The target is a bacterial DUF3791 domain-containing protein.

Target sequence: MTDLKKKINYTVVCIAEFADRFDIAVKDAFNYLYKYQGIAFLKEHYDIEHTLSIDDAIDDLIIVCSNNGGYLK

Starting antibody Fv, numbered sequentially along each chain: VH: EVQLVESGGGLVQPGRSLRLSCTASGFTLDFYFMDWVRQAPGKGLEWVAEIWEMPNFDHTEYAESVKGRFTISRDDSKSIVYLQMNSLRTEDTALYYCTRDTIVEVDGELISFMAVWGKGTTVTVSS VL: DIQMTQSPSSVSASVGDRVTITCRASQSVSSDVNWYQQKPGKAPKLLIYKASNLLSGVPSRFSGSGSGTDFTLTISSLQPEDFASYFCQQDKEPPYTFGGGTKVEME

Structure prediction before any mutation:
Amino acid sequence: MTDLKKKINYTVVCIAEFADRFDIAVKDAFNYLYKYQGIAFLKEHYDIEHTLSIDDAIDDLIIVCSNNGGYLK
Amino acid sequence: EVQLVESGGGLVQPGRSLRLSCTASGFTLDFYFMDWVRQAPGKGLEWVAEIWEMPNFDHTEYAESVKGRFTISRDDSKSIVYLQMNSLRTEDTALYYCTRDTIVEVDGELISFMAVWGKGTTVTVSS
Amino acid sequence: DIQMTQSPSSVSASVGDRVTITCRASQSVSSDVNWYQQKPGKAPKLLIYKASNLLSGVPSRFSGSGSGTDFTLTISSLQPEDFASYFCQQDKEPPYTFGGGTKVEME
């Protein structure tokens, strides 16, 4: 499997788990993460983030989004 | 229940065009790899095309035998994946399956494979 | 393109037999090989992913092994429902090529 496809799969799982964490629709989680630089963070830091637990990655996404104007805590 | 239903197959002459549709239900199309796989009568399986799209991020891949003639696309609002087939040849005659990937974790990596299959739609290219 | 050469093209076997199907890639695909079962008139069904992982619900008589270029699918004790065609596929890189298939039929 290409590195690109692995990164996409990881991003998809993070979006789904973020949606579950906040009890929101997956599409709304994507829009939030895209708007507040969460998706960009995952693409840029994939090498480190995918070695963490998903819960730890979601914690990082909350912090990154908050630092970029996000309101979900 | 996750389902894929292909349609749009039929009998066409060589050189003509046809558009296949794959209607998805039971899941949100937006976040899945979707593929087309075909099977000529009495023959094996041939991967045709793959799509995954987000805003500002497009991923499509094609088999060499169809590059420049076929286009995979999707309409997320209708939950449909399309295969536009132009300049059809007799060797394109096949049953065309739509597939969806499922993601699993193996040894700390998130991989995926064609886990959900439709029943297919038949394309016959003949004079 | 990565060619997948599958052998044998057909096998005549009886219920209870051990059946082994091989697949060879034209270049290394690491462990990125999937195995499918297809019965007449039906869509393919995934059995094994990443060379050796059974999909949930697949009977444990199915197993896969190999890495690099040489891969095997083994049915340890053939059952009546196992008479079908089997296909390997590499998904290391597009185009995701399939083997030519192996038809397992009743002796």
């Amino acid at each position: 499997m290409t590195d690109l496809k692995k990164k996409i799969n990881y991003t998809v799982v993070c979006i789904a788990e973020f949606a579950d964490r906040f009890d929101i629709a997956v599409k709304d989680a994507f829009n939030y993460l895209y708007k507040y630089q969460g998706i960009a963070f995952l693409k840029e830091h994939y090498d480190i983030e995918h070695t963490l637990s998903i819960d730890d990655a979601i914690d990082d996404l909350i912090i990154v989004c908050s630092n970029n104007g996000g309101y979900l805590k | 229940e996750v389902q894929l239903v292909e349609s749009g197959g039929g009998l066409v002459q060589p050189g003509r065009s046809l558009r296949l549709s794959c209607t998805a239900s039971g899941f949100t199309l937006d976040f899945y790899f979707m593929d087309w796989v075909r099977q000529a009568p009495g023959k094996g399986l041939e991967w045709v095309a793959e799509i995954w799209e987000m805003p500002n991020f497009d991923h499509t891949e094609y088999a060499e035998s169809v590059k420049g003639r076929f286009t995979i696309s999707r309409d997320d609002s209708k939950s449909i994946v399309y295969l536009q087939m132009n300049s059809l040849r007799t060797e394109d005659t096949a049953l065309y399956y739509c597939t969806r990937d499922t993601i699993v974790e193996v040894d700390g990596e998130l991989i995926s494979f064609m886990a959900v299959w439709g029943k297919g739609t038949t394309v016959t290219v003949s004079s | 393109d990565i060619q997948m050469t599958q052998s044998p093209s057909s096998v005549s076997a009886s219920v209870g037999d051990r059946v082994t199907i091989t697949c060879r890639a034209s270049q290394s695909v690491s462990s990125d090989v999937n195995w499918y079962q297809q019965k007449p008139g039906k869509a393919p069904k995934l059995l094994i992913y990443k060379a050796s992982n059974l999909l949930s619900g697949v009977p444990s008589r199915f197993s896969g092994s190999g890495s690099g270029t040489d891969f095997t699918l083994t049915i340890s004790s053939l059952q009546p429902e196992d008479f079908a065609s089997y296909f390997c596929q590499q998904d290391k890189e597009p185009p995701y090529t399939f083997g030519g298939g192996t038809k397992v039929e009743m002796e």

All structures and changes in binding described here are predictions, not measurements.

## Design 1: heavy F33W and E50K

Could heavy F33W and E50K boost affinity for the target?

Result: No, they likely reduce it sharply, so the starting antibody remains the template, the best design so far.

Heavy Phe33 in CDR-H1 rests against target Lys5 and Ile8, while heavy Glu50 in CDR-H2 forms a salt bridge with that same lysine. The variant cannot be placed reliably on the target. Charge repulsion and crowding by the larger tryptophan are both plausible causes.

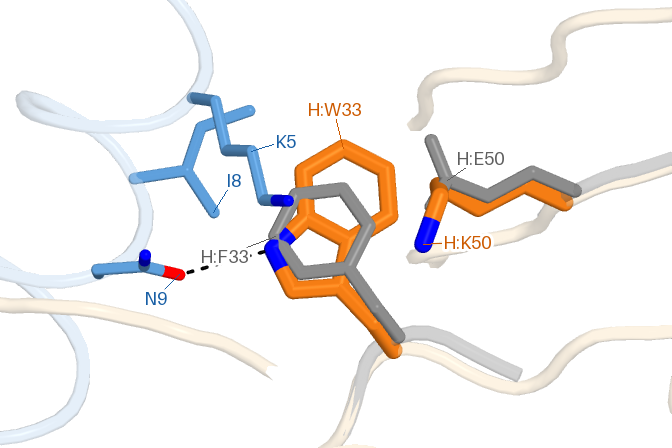
Heavy F33W and E50K beside target Lys5, Ile8 and Asn9, with old side chains gray, new ones orange and target residues blue. These views use one predicted model apiece and draw its polar contacts as dashes; only those that persist from model to model count as bonds in the text.

## Design 2: heavy D30S

Suppose someone swaps in heavy D30S. Would that be an upgrade for binding?

Result: No, the prediction is more of a wash, and the template stays.

Serine gives up the salt bridge from heavy Asp30 in CDR-H1 to target Lys27, and neighboring heavy Phe31 trades target Val12 for Ile15. That bridge appears dispensable here.

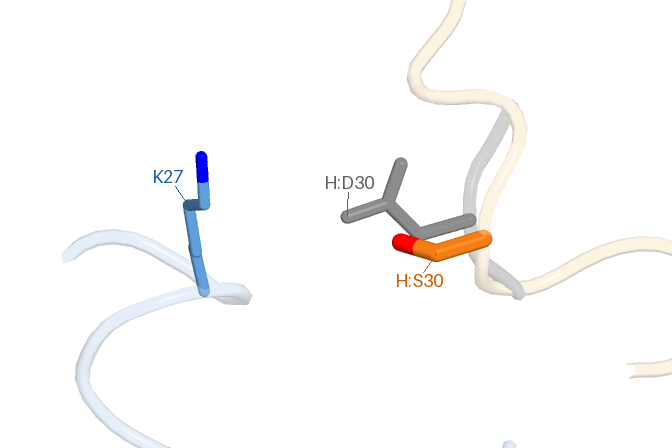
Heavy D30S with target Lys27.

## Design 3: heavy D30S and light K92D

Which label fits heavy D30S with light K92D: beneficial, detrimental or neutral?

Result: Neutral, as modelled, so neither is kept.

The bridge to target Lys27 goes again, as does one from heavy Asp101 to target Lys5. In CDR-L3, light Asp92 keeps the backbone hydrogen bond to target Met1 and adds a second bond. The gains and losses may offset each other.

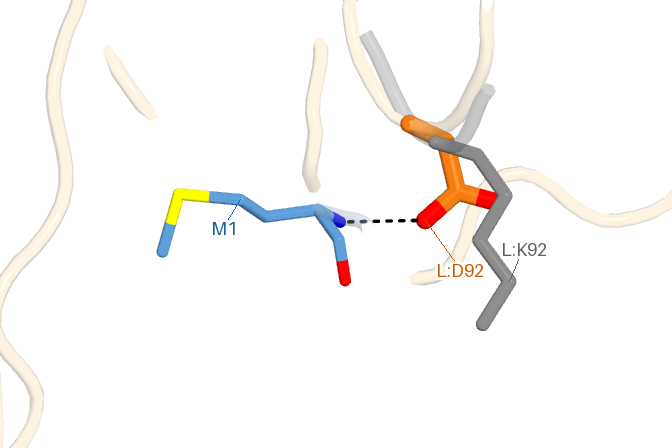
Light K92D with target Met1.

## Design 4: heavy I103V and light P94S

Is binding worse or better with heavy I103V and light P94S?

Result: Predicted binding is far worse, and the template stands.

Heavy Ile103 in CDR-H3 lies against Asn9, Val12 and Val13 on a target helix. Valine, one carbon shorter, reaches only Asn9. Light Pro94 merely grazes target Thr2, a contact serine drops, so the lost hydrophobic packing seems the likelier cause.

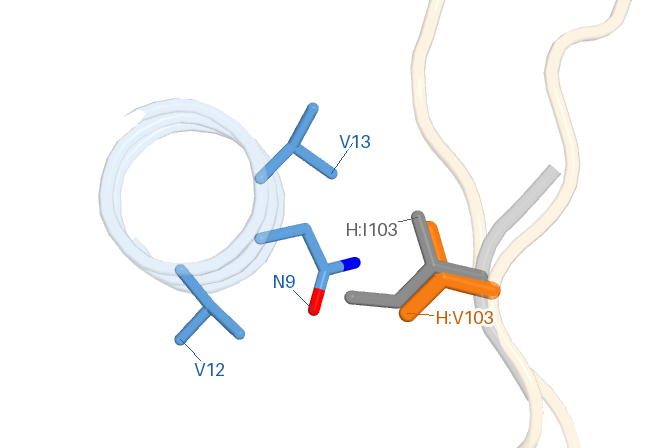
Heavy I103V with target Asn9, Val12 and Val13.

## Design 5: heavy M54L and I103S

What do heavy M54L and I103S mean for binding?

Result: Greatly reduced binding is predicted, so both are dropped.

In the template, heavy Met54 in CDR-H2 touches target Phe30, and heavy Ile103 covers two target valines. A small, polar serine probably suits those valines poorly, but without a reliable model of the complex, neither replacement can be singled out.

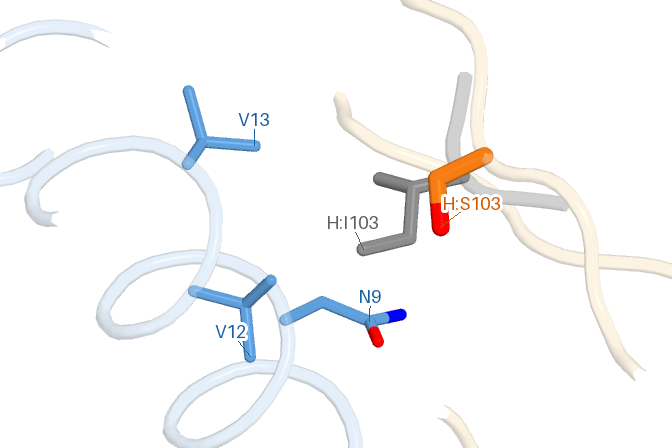
Heavy I103S with target Asn9, Val12 and Val13.

## Design 6: heavy I103Y

Could heavy I103Y alone boost affinity?

Result: No, it likely weakens binding greatly, and the template is unchanged.

The antibody adopts a different pose, with heavy Tyr103 against target Asn31 instead of Asn9, Val12 and Val13. The ring may be too bulky for the space that isoleucine fills.

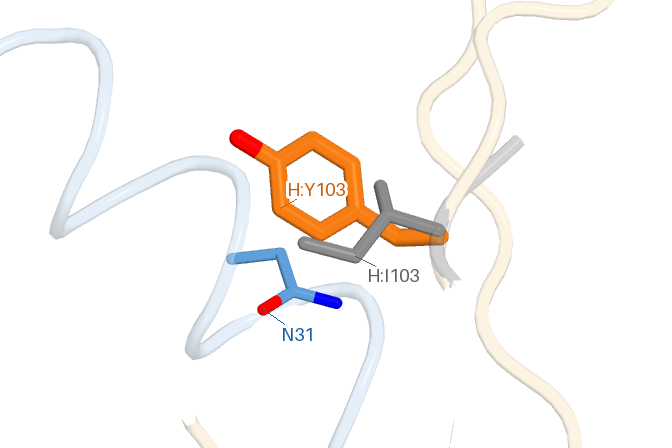
Heavy I103Y with target Asn31, the old binder overlaid on the new pose.

## Design 7: heavy E50D and L110E

Would swapping in heavy E50D and L110E be an upgrade?

Result: No, a large predicted downgrade, and neither carries forward.

Heavy Glu50 pairs with target Lys5, while heavy Leu110 in CDR-H3 covers target Asn9, Tyr10 and Val13. No dependable pose emerges for the variant. The shorter aspartate may strain the salt bridge, and glutamate would bring a charge onto a largely nonpolar patch.

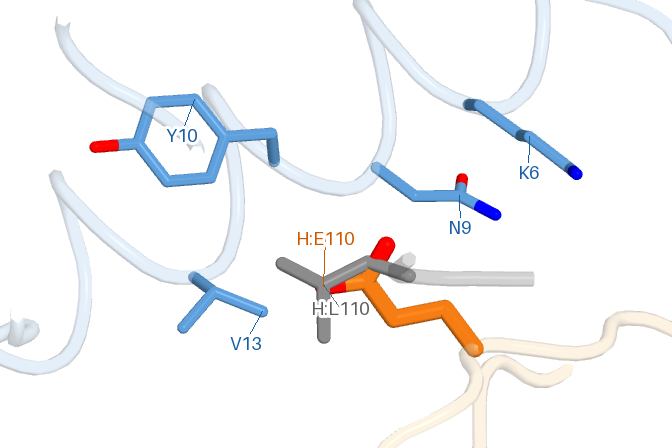
Heavy L110E with target Lys6, Asn9, Tyr10 and Val13.

## Design 8: heavy N56E

Is heavy N56E beneficial, detrimental or neutral?

Result: Beneficial, by prediction, and this design becomes the template.

Heavy Asn56 in CDR-H2 hydrogen-bonds to target Tyr34. Glutamate instead lies against target Tyr34 and Ile39, with a backbone hydrogen bond to Lys43. Its neighbors gain contacts too: heavy Pro55 with target Tyr34, and heavy Phe57 with target Thr11. Although heavy Phe31 loses target Val12, the longer side chain seems to seat CDR-H2 more fully.

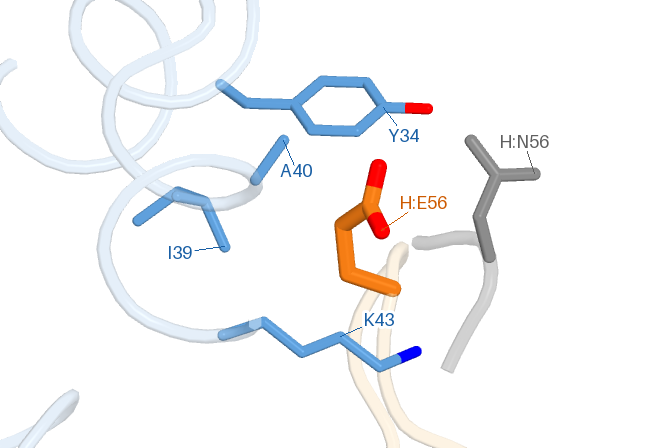
Heavy N56E with target Tyr34, Ile39, Ala40 and Lys43, the old binder overlaid on the new pose.

## Design 9: heavy D30E and F31Y

Is binding worse or better with heavy D30E and F31Y?

Result: Much worse, as computed, so Design 8 remains the template.

Heavy Glu30 keeps the charge but loses the bridge to target Lys27. Heavy Phe31 nestles among target Ile15, Val26, Lys27 and Phe30, whereas tyrosine retains only Val26. Since losing the bridge is tolerated in Design 2, the added hydroxyl in a hydrophobic site is the stronger suspect.

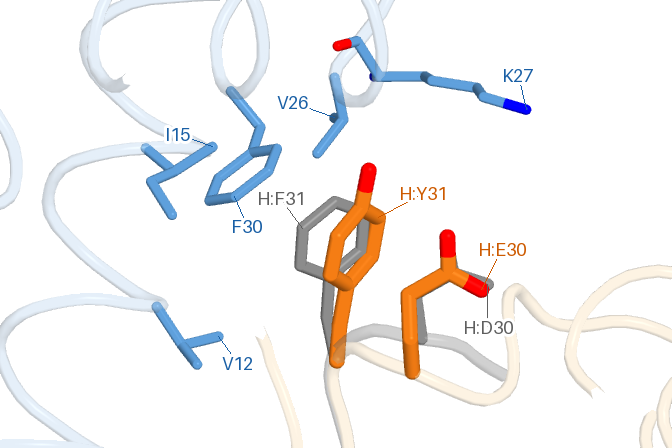
Heavy F31Y and D30E with target Val12, Ile15, Val26, Lys27 and Phe30.

## Design 10: heavy T28D and D30M

What is the consequence of heavy T28D and D30M for binding?

Result: Enhanced binding is predicted, and both join N56E in the template.

Heavy Thr28 has no lasting contact, but aspartate there takes over the salt bridge to target Lys27. Heavy Met30, replacing the former bridge partner, settles against target Phe30. CDR-H1 thus keeps its charge pair and adds hydrophobic packing, which plausibly explains the joint gain.

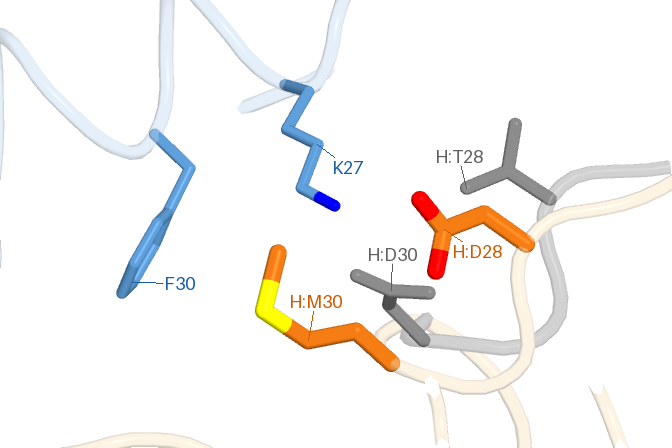
Heavy D30M and T28D with target Lys27 and Phe30.

## Design 11: light D32H and Y96D

Could light D32H and Y96D boost affinity?

Result: No, they likely reduce it, so Design 10 remains the template.

Two hydrogen bonds disappear: light Asp32 in CDR-L1 to the backbone of target Met1, and light Tyr96 in CDR-L3 to target Lys5. Heavy Glu109 also loses its salt bridge to target Lys6. New contacts, including a bridge from heavy Asp101 to target Lys5, apparently fail to compensate.

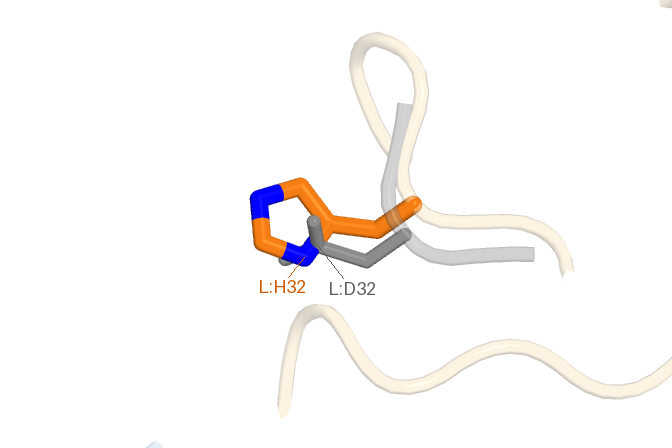
Light D32H, the old binder overlaid on the new pose, with no target residue close enough to draw.

## Design 12: heavy I103L and light D32S

Suppose heavy I103L and light D32S go in. Is that an upgrade?

Result: No, a steep downgrade is expected, and both are discarded.

Heavy Leu103 keeps target Asn9 but misses Val12 and Val13, and light Ser32 loses the bond to target Met1. Heavy Glu109 and Leu110 also lose their polar links to target Lys6 and Asn9. Leucine matches isoleucine in size, so branching may matter, though the light replacement could share the blame.

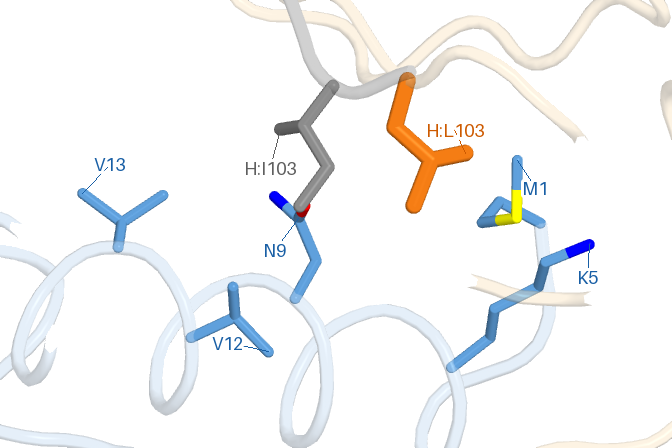
Heavy I103L with target Met1, Lys5, Asn9, Val12 and Val13.

## Design 13: light D91T

Which describes light D91T: beneficial, detrimental or neutral?

Result: Detrimental in the prediction, so the template keeps aspartate.

Either residue at this CDR-L3 position only brushes target Met1, and heavy Asp101 gains a salt bridge to target Lys5. The contacts do not explain the decline.

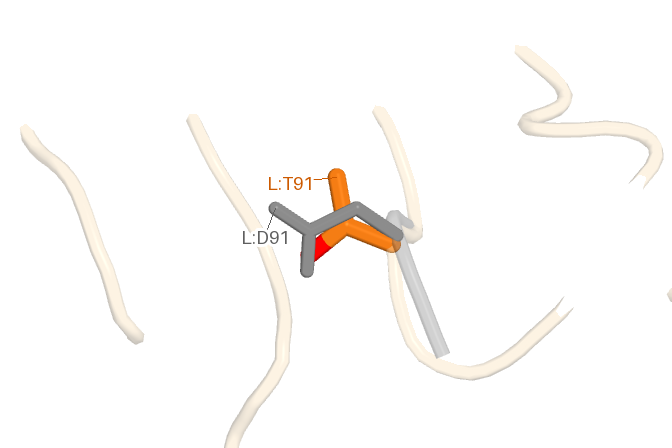
Light D91T, with no target residue close enough to draw.

## Design 14: heavy W52F and L110Y

Is binding worse or better with heavy W52F and L110Y?

Result: Better, as modelled, and both enter the template.

In CDR-H2, heavy Phe52 covers target Ile8 and Val12 as tryptophan does. Heavy Tyr110 preserves leucine's backbone bond to target Asn9 and its packing with Asn9, Tyr10 and Val13, while also reaching Ile54. Elsewhere, heavy Glu56 and Asp101 gain salt bridges to target Lys43 and Lys5, respectively. The tyrosine's longer reach may help, but neither replacement is tested alone.

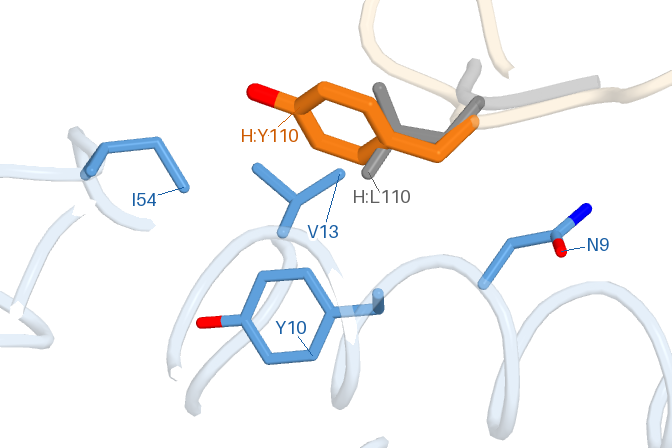
Heavy L110Y with target Asn9, Tyr10, Val13 and Ile54.

## Design 15: heavy F31W

What does heavy F31W do to binding?

Result: Predicted binding is essentially unaltered, and the template stays.

Tryptophan meets the same target residues as phenylalanine: Ile15, Val26, Lys27 and Phe30. The site seems to accept a larger aromatic group without rewarding it.

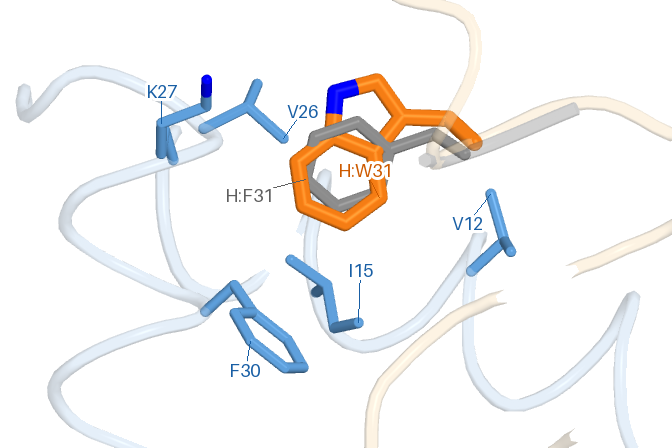
Heavy F31W with target Val12, Ile15, Val26, Lys27 and Phe30.

## Design 16: heavy G108V and light K92G

Could heavy G108V and light K92G boost affinity?

Result: No, binding likely stays level, and neither is adopted.

Heavy position 108 in CDR-H3 only skims target His50, whether glycine or valine. Light Gly92 keeps the hydrogen bond to target Met1, which joins two backbones and needs no side chain.

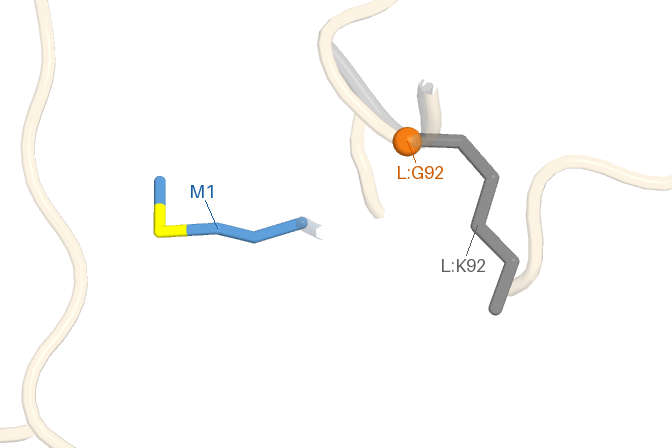
Light K92G with target Met1.

## Design 17: light V29I and K92Y

Would swapping in light V29I and K92Y be an upgrade?

Result: No, it is predicted to be a wash, leaving the template as it is.

Light position 29 in CDR-L1 makes no persistent target contact before or after. Light Tyr92 holds the same backbone bond to target Met1, and its ring finds no new partner.

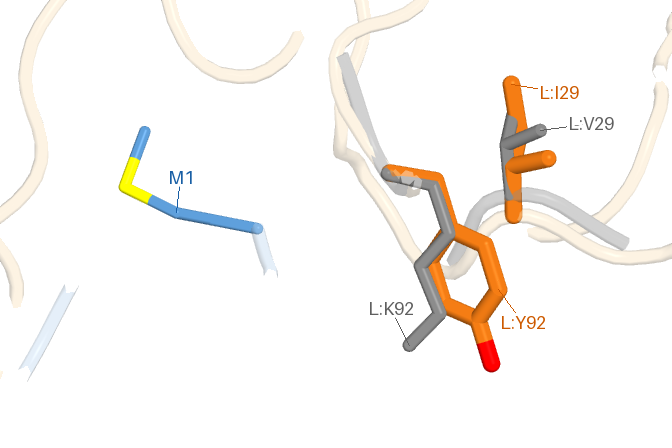
Light K92Y and V29I with target Met1.

## Design 18: light D32Q and K92I

Are light D32Q and K92I together beneficial, detrimental or neutral?

Result: Neutral, as computed, so neither is kept.

Light Ile92 retains the backbone bond to target Met1, but light Gln32 trades aspartate's hydrogen bond for a glancing contact. Light Asp91 also loses its backbone bond to that methionine, suggesting that not every bond to the target's N-terminus is needed.

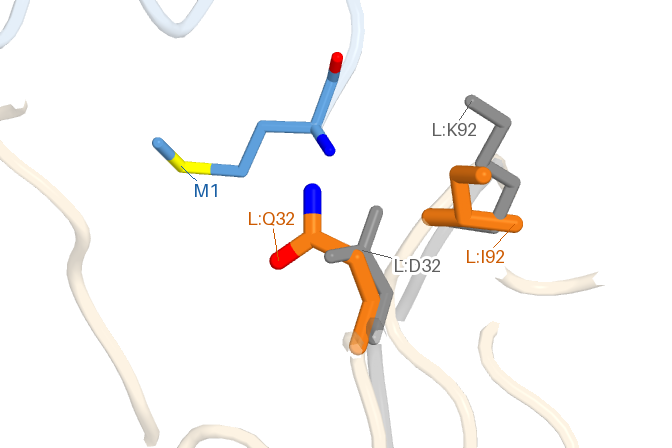
Light K92I and D32Q with target Met1.

## What the target wants

The best overall is Design 14, which carries heavy T28D, D30M, W52F, N56E and L110Y. It is predicted to bind far better than the start, with a confidently modelled interface.

Final sequence: VH: EVQLVESGGGLVQPGRSLRLSCTASGFDLMFYFMDWVRQAPGKGLEWVAEIFEMPEFDHTEYAESVKGRFTISRDDSKSIVYLQMNSLRTEDTALYYCTRDTIVEVDGEYISFMAVWGKGTTVTVSS VL: DIQMTQSPSSVSASVGDRVTITCRASQSVSSDVNWYQQKPGKAPKLLIYKASNLLSGVPSRFSGSGSGTDFTLTISSLQPEDFASYFCQQDKEPPYTFGGGTKVEME

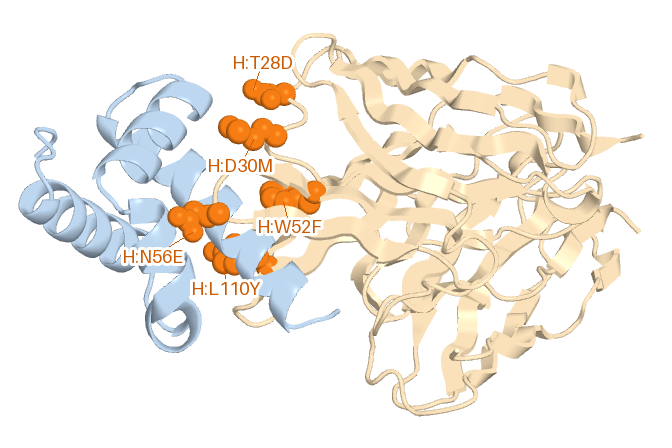
The whole final complex, with the target pale blue, the binder pale orange and side chains that differ from the start as orange spheres.

The predictions favor close hydrophobic packing by the heavy chain along the target helix bearing Ile8, Asn9, Val12 and Val13. That means aromatic rings at heavy 33, 52 and 110, and isoleucine at heavy 103. Every design replacing that isoleucine fares far worse, although only tyrosine is tested alone. Around target Phe30, they favor phenylalanine or tryptophan at heavy 31, supported by heavy Met30, Met54 and Pro55.

They also favor acidic partners for the target's lysines: heavy Asp28 for Lys27, heavy Glu50 and Asp101 for Lys5, heavy Glu109 for Lys6, and heavy Glu56 for Lys43. The light chain holds target Met1 largely through backbone bonds, and light 92 accepts very different side chains, while light 91 prefers aspartate to threonine.

The predictions argue against reshaping heavy Ile103. Less certainly, because the evidence comes from paired replacements, they also discourage tyrosine at heavy 31, a negative charge at heavy 110, shortening heavy Glu50 or reversing its charge, and removing the hydrogen bonds of light Asp32 and Tyr96 together.